Biochemist: The target is an HPr-rel-A system PqqD family protein from Burkholderiales: MQYAFNSSRFALRGWIGHGGVVYDDADSALYEVSESAFQLLSLLKDRVNHSPDQSGQTTAQTAAHLAGLLIGETPEDTDIALVSSVLDDLRTMGVVTCRSA

The starting antibody Fv is: VH: QVQLVQSGAEVKKPGSSVKVSCKASGYTFNIQTISWVRQAPGQGLEYLGYIATRVGFTNYNDKFKGRVTITADKSTSTAYMELSSLRSEDTAVYYCARLRRNDNEDDKSVWGQGTMVTVSS VL: DVVMTQSPLSLPVTLGQPASISCRSSQSLLNSKGNTSLYWFQQRPGQSPRRLIYKASNLDSGVPDRFSGSGSGTDFTLKISRVEAEDVGVYYCMQRLLTPTTFGQGTKLEIK

Structure prediction before any mutation:
């Protein structure tokens, strides 16, 4: 499962450590996100910008890769499960998109 | 040489909060996780959670959800654990620790010396 | 939560004799990479815990080779081939496969 930030519809605002919001451009609405969600979205947003490949395969990230980036070391299964849970909630909201790897 | 040095013992009243510090030396604080574990007198070990110090990402034991906050200050290489709404059953020695093992050779177990927190009326 | 059950809870041993400590988990500790997320710690009287064994059977650096770990799935064993006086303390198993990390109740090893 590879995840990408849905930058065509949503904009991310906030500061790490202070929380964040996503603006839904389609609905003109703001949604608060958890600190964990904000940090994951920030990582996804940084890796999608300026990529010429729009397929998502070169810019999409697995939960394992994102977990490693968040913790700064080789992730364990519990880290990956935690990150996957947050990403799946964001996918349900439409804020991230995903495809099978 | 890697060390974790914790703040001194504390005596607290029920309903108050405690904040325990854990200063790291001898390794790169910003690329390591720090975990918190407690041990009530004569009892076993109980996990509270961890912080990934580079970005402040945390994972908490749901048993303490809403009462525990783990933070880090990269400029001082110090992690903090704050436990609120204290009860007598929170009386314990609180440890910060490196629970993970990196796959690198010579990675060693590191635990702080422990901080006794006593909650009594 | 994954429940970790140790036996015995108290283990008196004659100096120089072997000791064996059992740990059972309420579910398999095999991770997605084929490793077992089971760890053993020693806590000597008045000291902080110290890791002995990682991933069920790997001896940590600086730990004497009289210690060994074995087991898979849900049943694990820590063995000391010849108990020495410095081995007195409480031994804990720990799992890190599922949140939250959980410990066994501890096994107090004493010289009789």
């Amino acid at each position: 499962m590879q995840y990408a930030f849905n930058s065509s519809r949503f904009a991310l605002r906030g500061w790490i450590g202070h929380g964040g919001v996503v603006y839904d451009d389609a609905d003109s609405a703001l949604y608060e996100v958890s600190e964990s969600a904000f940090q994951l979205l920030s990582l996804l947003k940084d890796r999608v910008n300026h990529s010429p490949d729009q397929s998502g395969q070169t810019t999409a990230q697995t939960a394992a890769h994102l977990a490693g980036l968040l913790i700064g070391e080789t992730p364990e299964d519990t880290d990956i499960a935690l990150v996957s849970s947050v990403l799946d909630d964001l996918r349900t909201m439409g804020v991230v998109t995903c495809r099978s790897a | 040489q890697v060390q974790l040095v914790q703040s001194g013992a504390e005596v607290k009243k029920p309903g108050s909060s405690v904040k325990v510090s854990c200063k790291a030396s001898g390794y790169t604080f910003n690329i390591q996780t720090i975990s918190w574990v407690r041990q009530a007198p004569g009892q076993g070990l109980e996990y509270l959670g961890y912080i990934a110090t580079r970005v402040g990402f945390t994972n908490y034991n749901d048993k303490f959800k809403g009462r525990v906050t783990i933070t880090a200050d990269k400029s001082t290489s110090t992690a903090y654990m704050e436990l609120s709404s204290l009860r007598s059953e929170d009386t314990a020695v609180y440890y910060c620790a490196r629970l993970r093992r990196n796959d690198n050779e010579d990675d060693k177990s590191v635990w702080g010396q422990g901080t006794m927190v006593t909650v009594s009326s | 939560d994954v429940v970790m059950t140790q036996s015995p809870l108290s283990l008196p041993v004659t100096l120089g004799q072997p000791a064996s400590i059992s740990c059972r988990s309420s579910q398999s500790l095999l991770n997605s990479k084929g490793n077992t997320s089971l760890y053993w710690f020693q806590q000597r009287p008045g000291q902080s815990p110290r890791r002995l064994i990682y991933k069920a059977s790997n001896l940590d650096s600086g730990v004497p080779d009289r210690f060994s770990g074995s087991g898979s799935g849900t049943d694990f064993t820590l063995k000391i081939s010849r108990v020495e006086a410095e081995d007195v303390g409480v031994y804990y198993c720990m799992q890190r496969l599922l949140t939250p990390t959980t410990f066994g109740q501890g096994t107090k090893l004493e010289i009789k």

How does it sit?

Structural biologist: All structures and binding outcomes here are computed estimates, not measurements. Antibody residues are labelled HC (heavy chain) or LC (light chain) and numbered sequentially along each; unlabelled residues are the target's.

The Fv grips an acidic stretch. HC R100 forms salt bridges with E73, E76 and D79, HC R98 with E73, and LC R96 with E76. Alongside, HC A52, HC V55 and HC F57 cover hydrophobic L70, I71 and L82.

Biochemist: What does round one, HC Y50->N + HC R100->N, do?

Structural biologist: The tyrosine hydrogen-bonds to D79, and the arginine makes those salt bridges. Predicted binding is far weaker, with no reliable pose. Short, neutral asparagines probably lack the reach and charge.

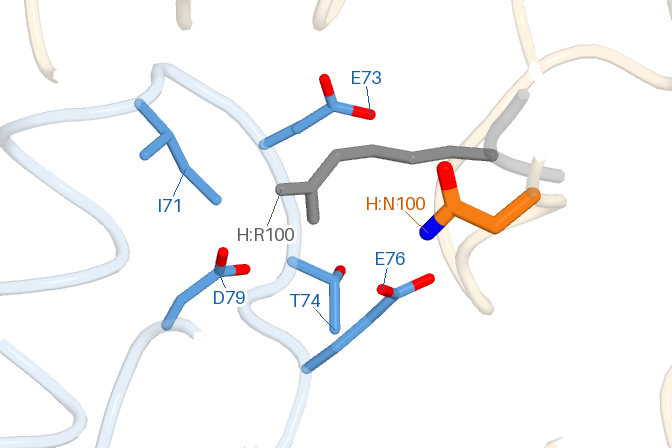
HC R100->N overlaid on the earlier pose near E73, E76 and D79, with the old side chain gray, the new orange and target residues blue. Dashes in these pictures mark polar contacts in a single prediction; the text follows the consensus of the predictions, so the two can differ.

Biochemist: And HC Y50->H + HC R54->W?

Structural biologist: Besides the D79 partner, this replaces an arginine bonded to L69's backbone. The variant is predicted to bind far worse and cannot be placed confidently. Both hydrogen bonds may be lost.

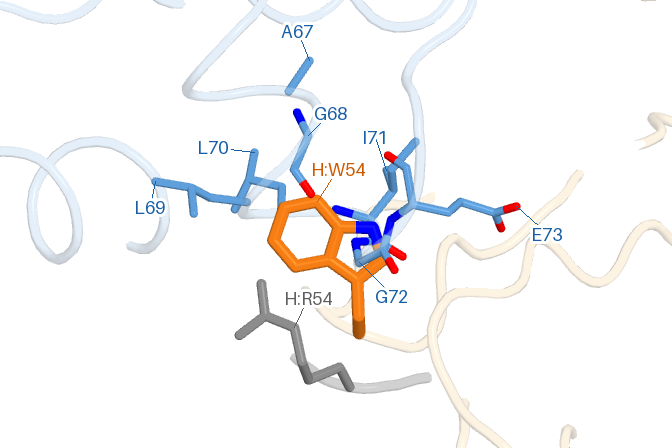
HC R54->W overlaid on the earlier pose near target L69, L70 and G72.

Biochemist: What about HC Y50->N + HC F57->G?

Structural biologist: The tyrosine meets D79, while the phenylalanine rests against S36, L70 and L82. This is expected to be a much weaker binder. Its placement is uncertain, but glycine would presumably leave that patch uncovered.

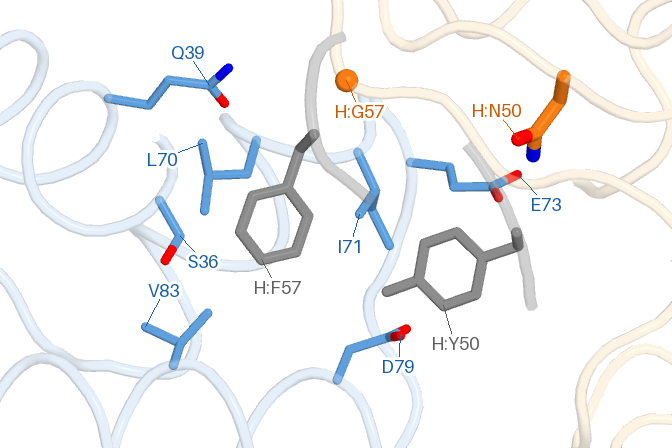
HC Y50->N + HC F57->G near target S36, L70 and D79.

Biochemist: Round four is LC T99->F + LC T101->P.

Structural biologist: LC T99 grazes T78; LC T101 has no consistent contact. Predicted binding is much weaker. No dependable pose explains it, though proline might distort the loop.

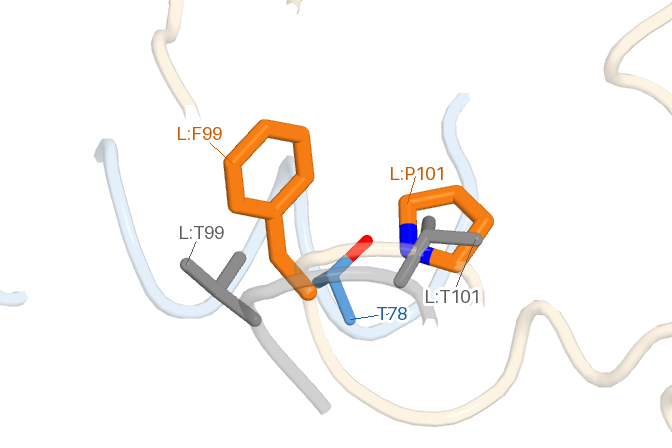
LC T99->F + LC T101->P with target T78.

Biochemist: How about HC F57->S + LC L97->S?

Structural biologist: The ring covers L70 and L82, and the leucine leans on D77. The pair is predicted to bind far worse, without settled docking. Small, polar serines likely bury too little surface.

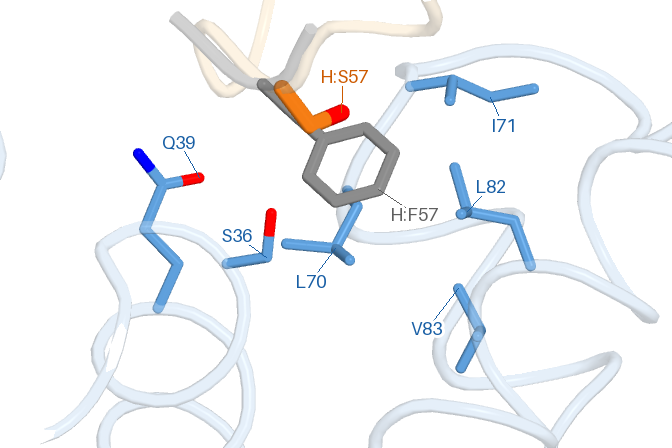
HC F57->S overlaid on the earlier pose near target S36, L70 and L82.

Biochemist: And HC R54->I + LC L97->A?

Structural biologist: The originals touch L69's backbone and D77, respectively. Predicted binding is weaker, and the pose unclear. Isoleucine's side chain cannot donate the arginine's hydrogen bond, which may contribute.

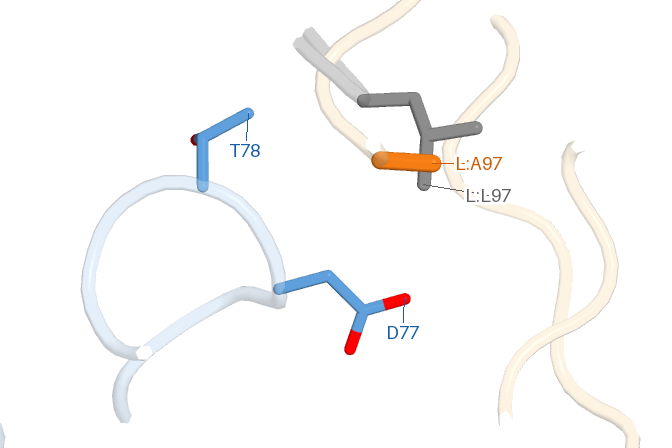
LC L97->A beside target D77 and T78.

Biochemist: What happens with HC Y50->I + HC R98->K?

Structural biologist: These positions hold D79 and E73. The variant is expected to be a far weaker binder, with no trustworthy geometry. Lysine keeps the charge, so its different shape or the missing tyrosine may matter.

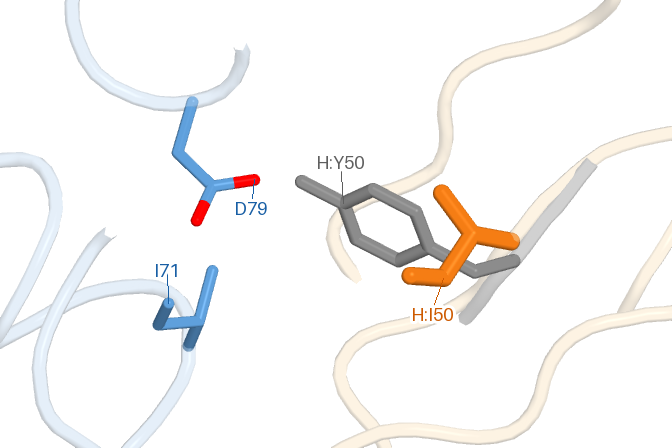
HC Y50->I overlaid on the earlier pose near target I71 and D79.

Biochemist: Round eight brings HC Q32->R + LC N31->D.

Structural biologist: The glutamine just brushes E73, and the asparagine D77. Predicted binding is stronger, so this replaces the start as the working design. HC Y50 and HC F57 gain packing against I71. Yet HC R32 only grazes E73, LC D31 sits near like-charged D77, HC R98 and HC R100 lose their E73 bridges, and LC L97 eases off D77. Better hydrophobic packing may compensate, but the contacts give no clean explanation.

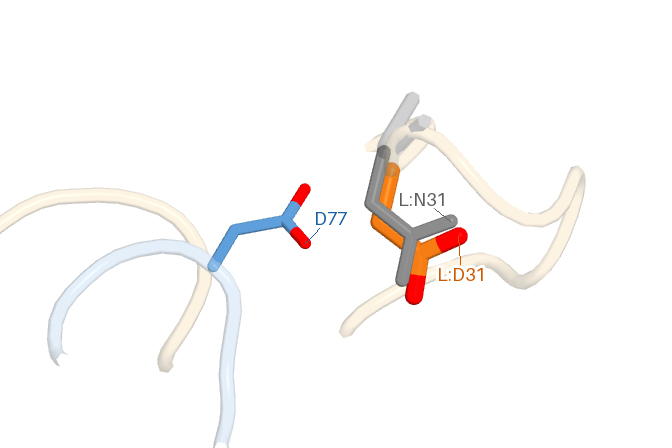
LC N31->D beside target D77.

Biochemist: From there, LC S32->N + LC L97->Y?

Structural biologist: The serine hydrogen-bonds to D77 through backbone and side chain; the leucine skims D77 and T78. This is predicted to bind much worse. The pose is unresolved, but larger residues could crowd D77.

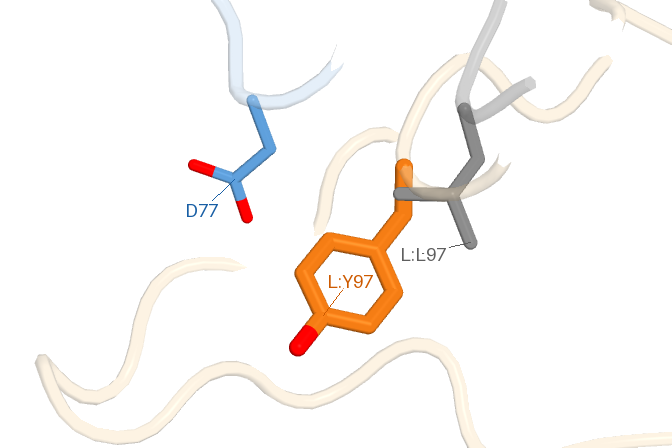
LC L97->Y beside target D77.

Biochemist: And HC Y50->M + LC L97->F?

Structural biologist: The tyrosine now engages both I71 and D79, while the leucine remains marginal. Predicted binding is far weaker, without a convincing pose. Methionine lacks the hydroxyl for D79, and phenylalanine may fit poorly.

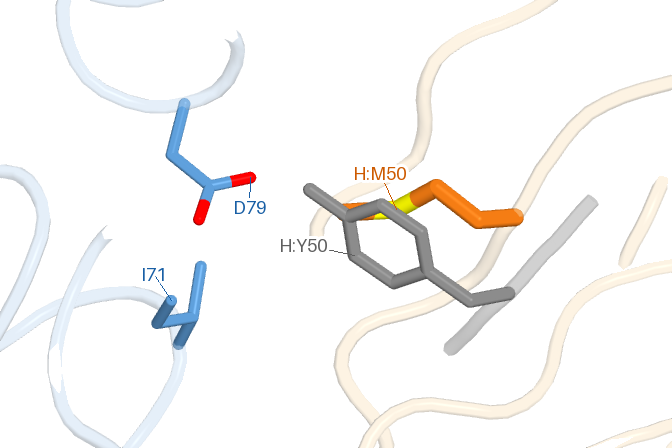
HC Y50->M near target I71 and D79.

Biochemist: What of HC T33->D + LC L97->D?

Structural biologist: The threonine hydrogen-bonds to E73, and the leucine lies by D77. This is expected to be a much weaker binder. No clear docking emerges; the acidic surface probably repels the added carboxylates.

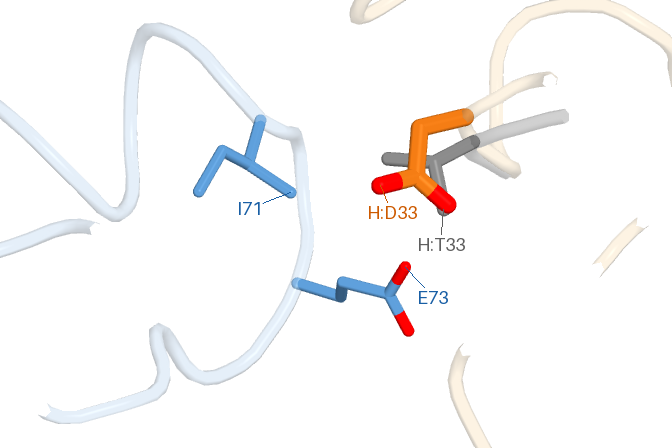
HC T33->D near target I71 and E73.

Biochemist: Round twelve is HC V55->T + LC T99->W.

Structural biologist: The valine contacts L70 and bonds to Q39 through its backbone; LC T99 grazes T78. The variant is predicted to bind better and becomes the working design. HC T55 still packs against L70 and trades the Q39 bond for one to L70's backbone. LC W99 only brushes T78, LC L97 regains D77, and HC N59 loses its packing with L82. A hydroxyl on a valine-sized residue plausibly helps, though neither mutation is tested alone.

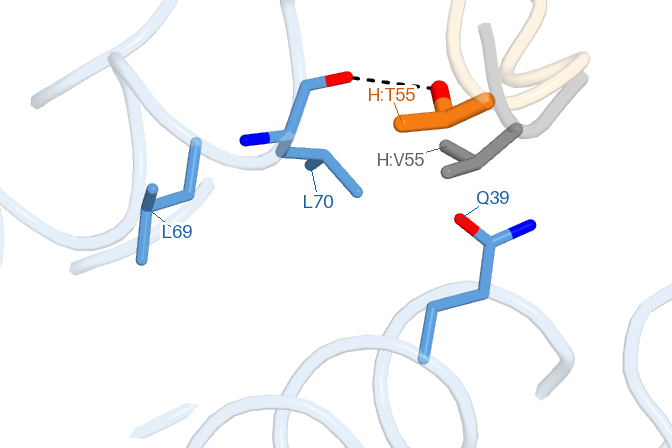
HC V55->T near target Q39, L69 and L70.

Biochemist: Then HC I31->L + HC R32->N?

Structural biologist: The isoleucine skims G72 and E73, and in this working design the arginine forms a salt bridge with E73. Predicted binding is far weaker. The leucine makes no steady contact and the asparagine hardly reaches E73. HC T33 also loses its E73 bonds, and HC R100 its E73 packing, suggesting that the whole hold on this glutamate loosens.

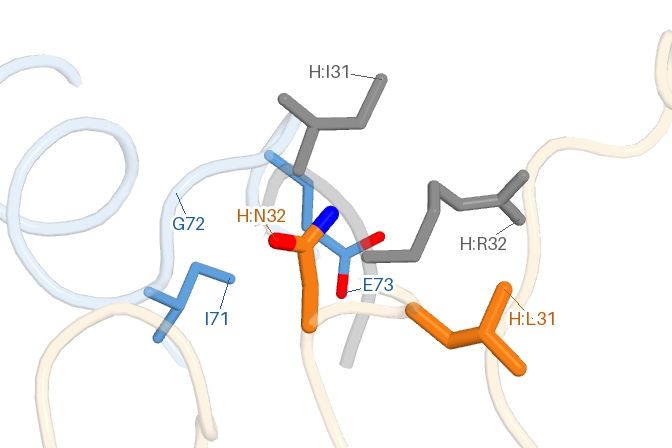
HC I31->L + HC R32->N near target G72 and E73.

Biochemist: How does HC T33->I + HC R100->H fare?

Structural biologist: Both originals contact E73, and the arginine bridges to E76 and D79. This is predicted to bind far worse. Isoleucine settles against I71, HC Y50 loses that packing, and histidine scarcely reaches E76. HC N59 regains L82, apparently too little to offset the lost polar bonds.

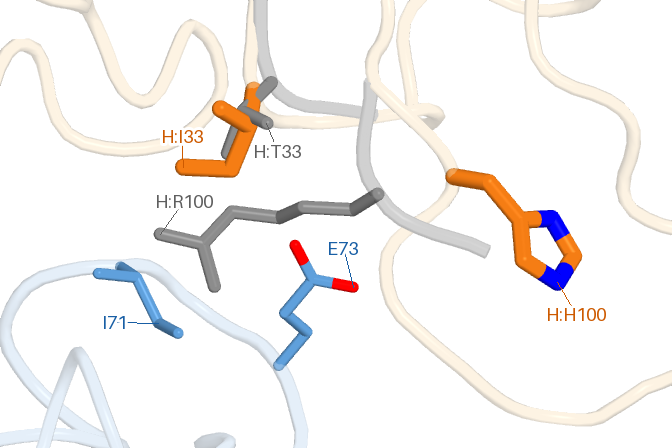
HC T33->I + HC R100->H near target I71 and E73, with the old binder overlaid on the new pose.

Biochemist: And HC I31->G + LC L97->A?

Structural biologist: The isoleucine lightly touches G72 and E73; the leucine rests on D77. This is expected to be a stronger binder and is carried forward. Glycine keeps those faint contacts and alanine brushes T78, so no new bond explains the gain. Less bulk might let the loops settle.

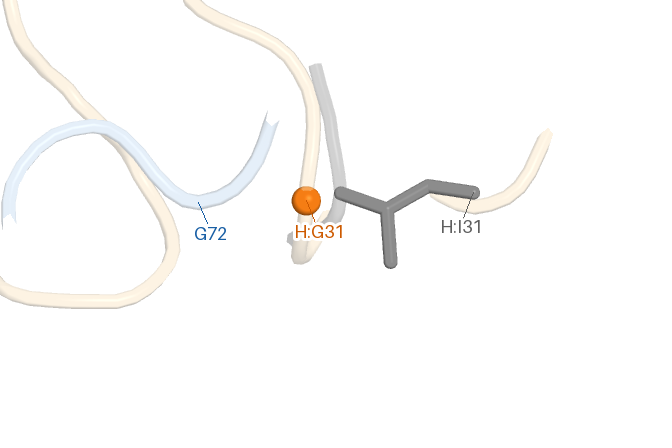
HC I31->G beside target G72.

Biochemist: What about HC R100->N + LC D31->Y?

Structural biologist: The arginine pairs with E76 and D79, while the aspartate sits near D77. Predicted binding is much weaker. Asparagine retains only E73 packing. Tyrosine lies against D77, I80 and A81, and other LC contacts form, but HC F57 loses I71, LC S32 its backbone bond to D77, and LC W99 the T78 packing it has acquired. The missing salt bridges probably outweigh the additions.

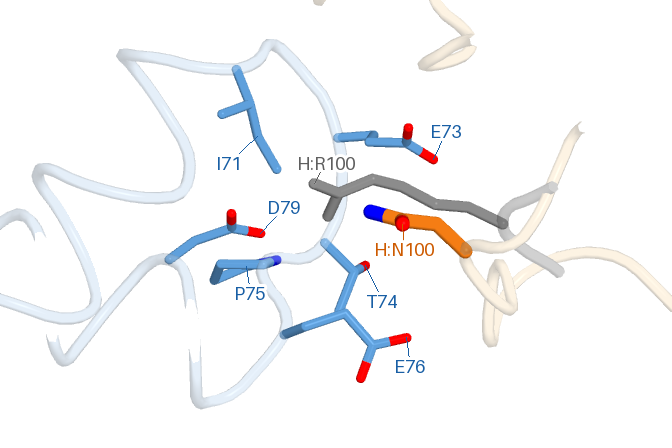
HC R100->N near target E73, E76 and D79.

Biochemist: Which design comes out best?

Structural biologist: The one from round fifteen: VH: QVQLVQSGAEVKKPGSSVKVSCKASGYTFNGRTISWVRQAPGQGLEYLGYIATRTGFTNYNDKFKGRVTITADKSTSTAYMELSSLRSEDTAVYYCARLRRNDNEDDKSVWGQGTMVTVSS VL: DVVMTQSPLSLPVTLGQPASISCRSSQSLLDSKGNTSLYWFQQRPGQSPRRLIYKASNLDSGVPDRFSGSGSGTDFTLKISRVEAEDVGVYYCMQRALWPTTFGQGTKLEIK

It carries HC I31->G + HC Q32->R + HC V55->T + LC N31->D + LC L97->A + LC T99->W. It is predicted to bind far better than the start, with moderate confidence in the interface.

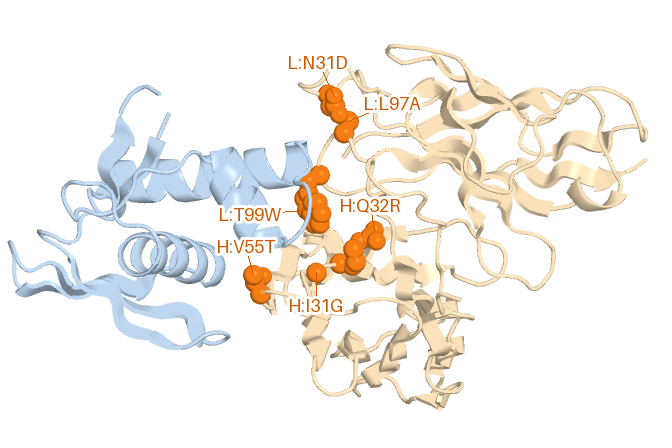
The final complex, with the target pale blue, the binder pale orange and side chains that differ from the start as orange spheres.

Biochemist: So what does this target want?

Structural biologist: The predictions favor positive charges and hydrogen-bond donors facing the acidic stretch: HC R100 for E76 and D79, LC R96 for E76, HC R32 and HC T33 for E73, and LC S32 for D77. Over the hydrophobic patch they favor aromatic HC F57 and HC Y50, whose hydroxyl also suits D79, with compact HC T55 against L70. Small residues are accommodated at HC 31 and LC 97, and a large one at LC 99.

They argue against replacing HC Y50, shrinking HC F57 or HC R100, or giving up hydrogen bonding at HC 33. Added acids are risky, though LC D31 is tolerated. Since every round pairs two mutations, each single-position preference remains an inference.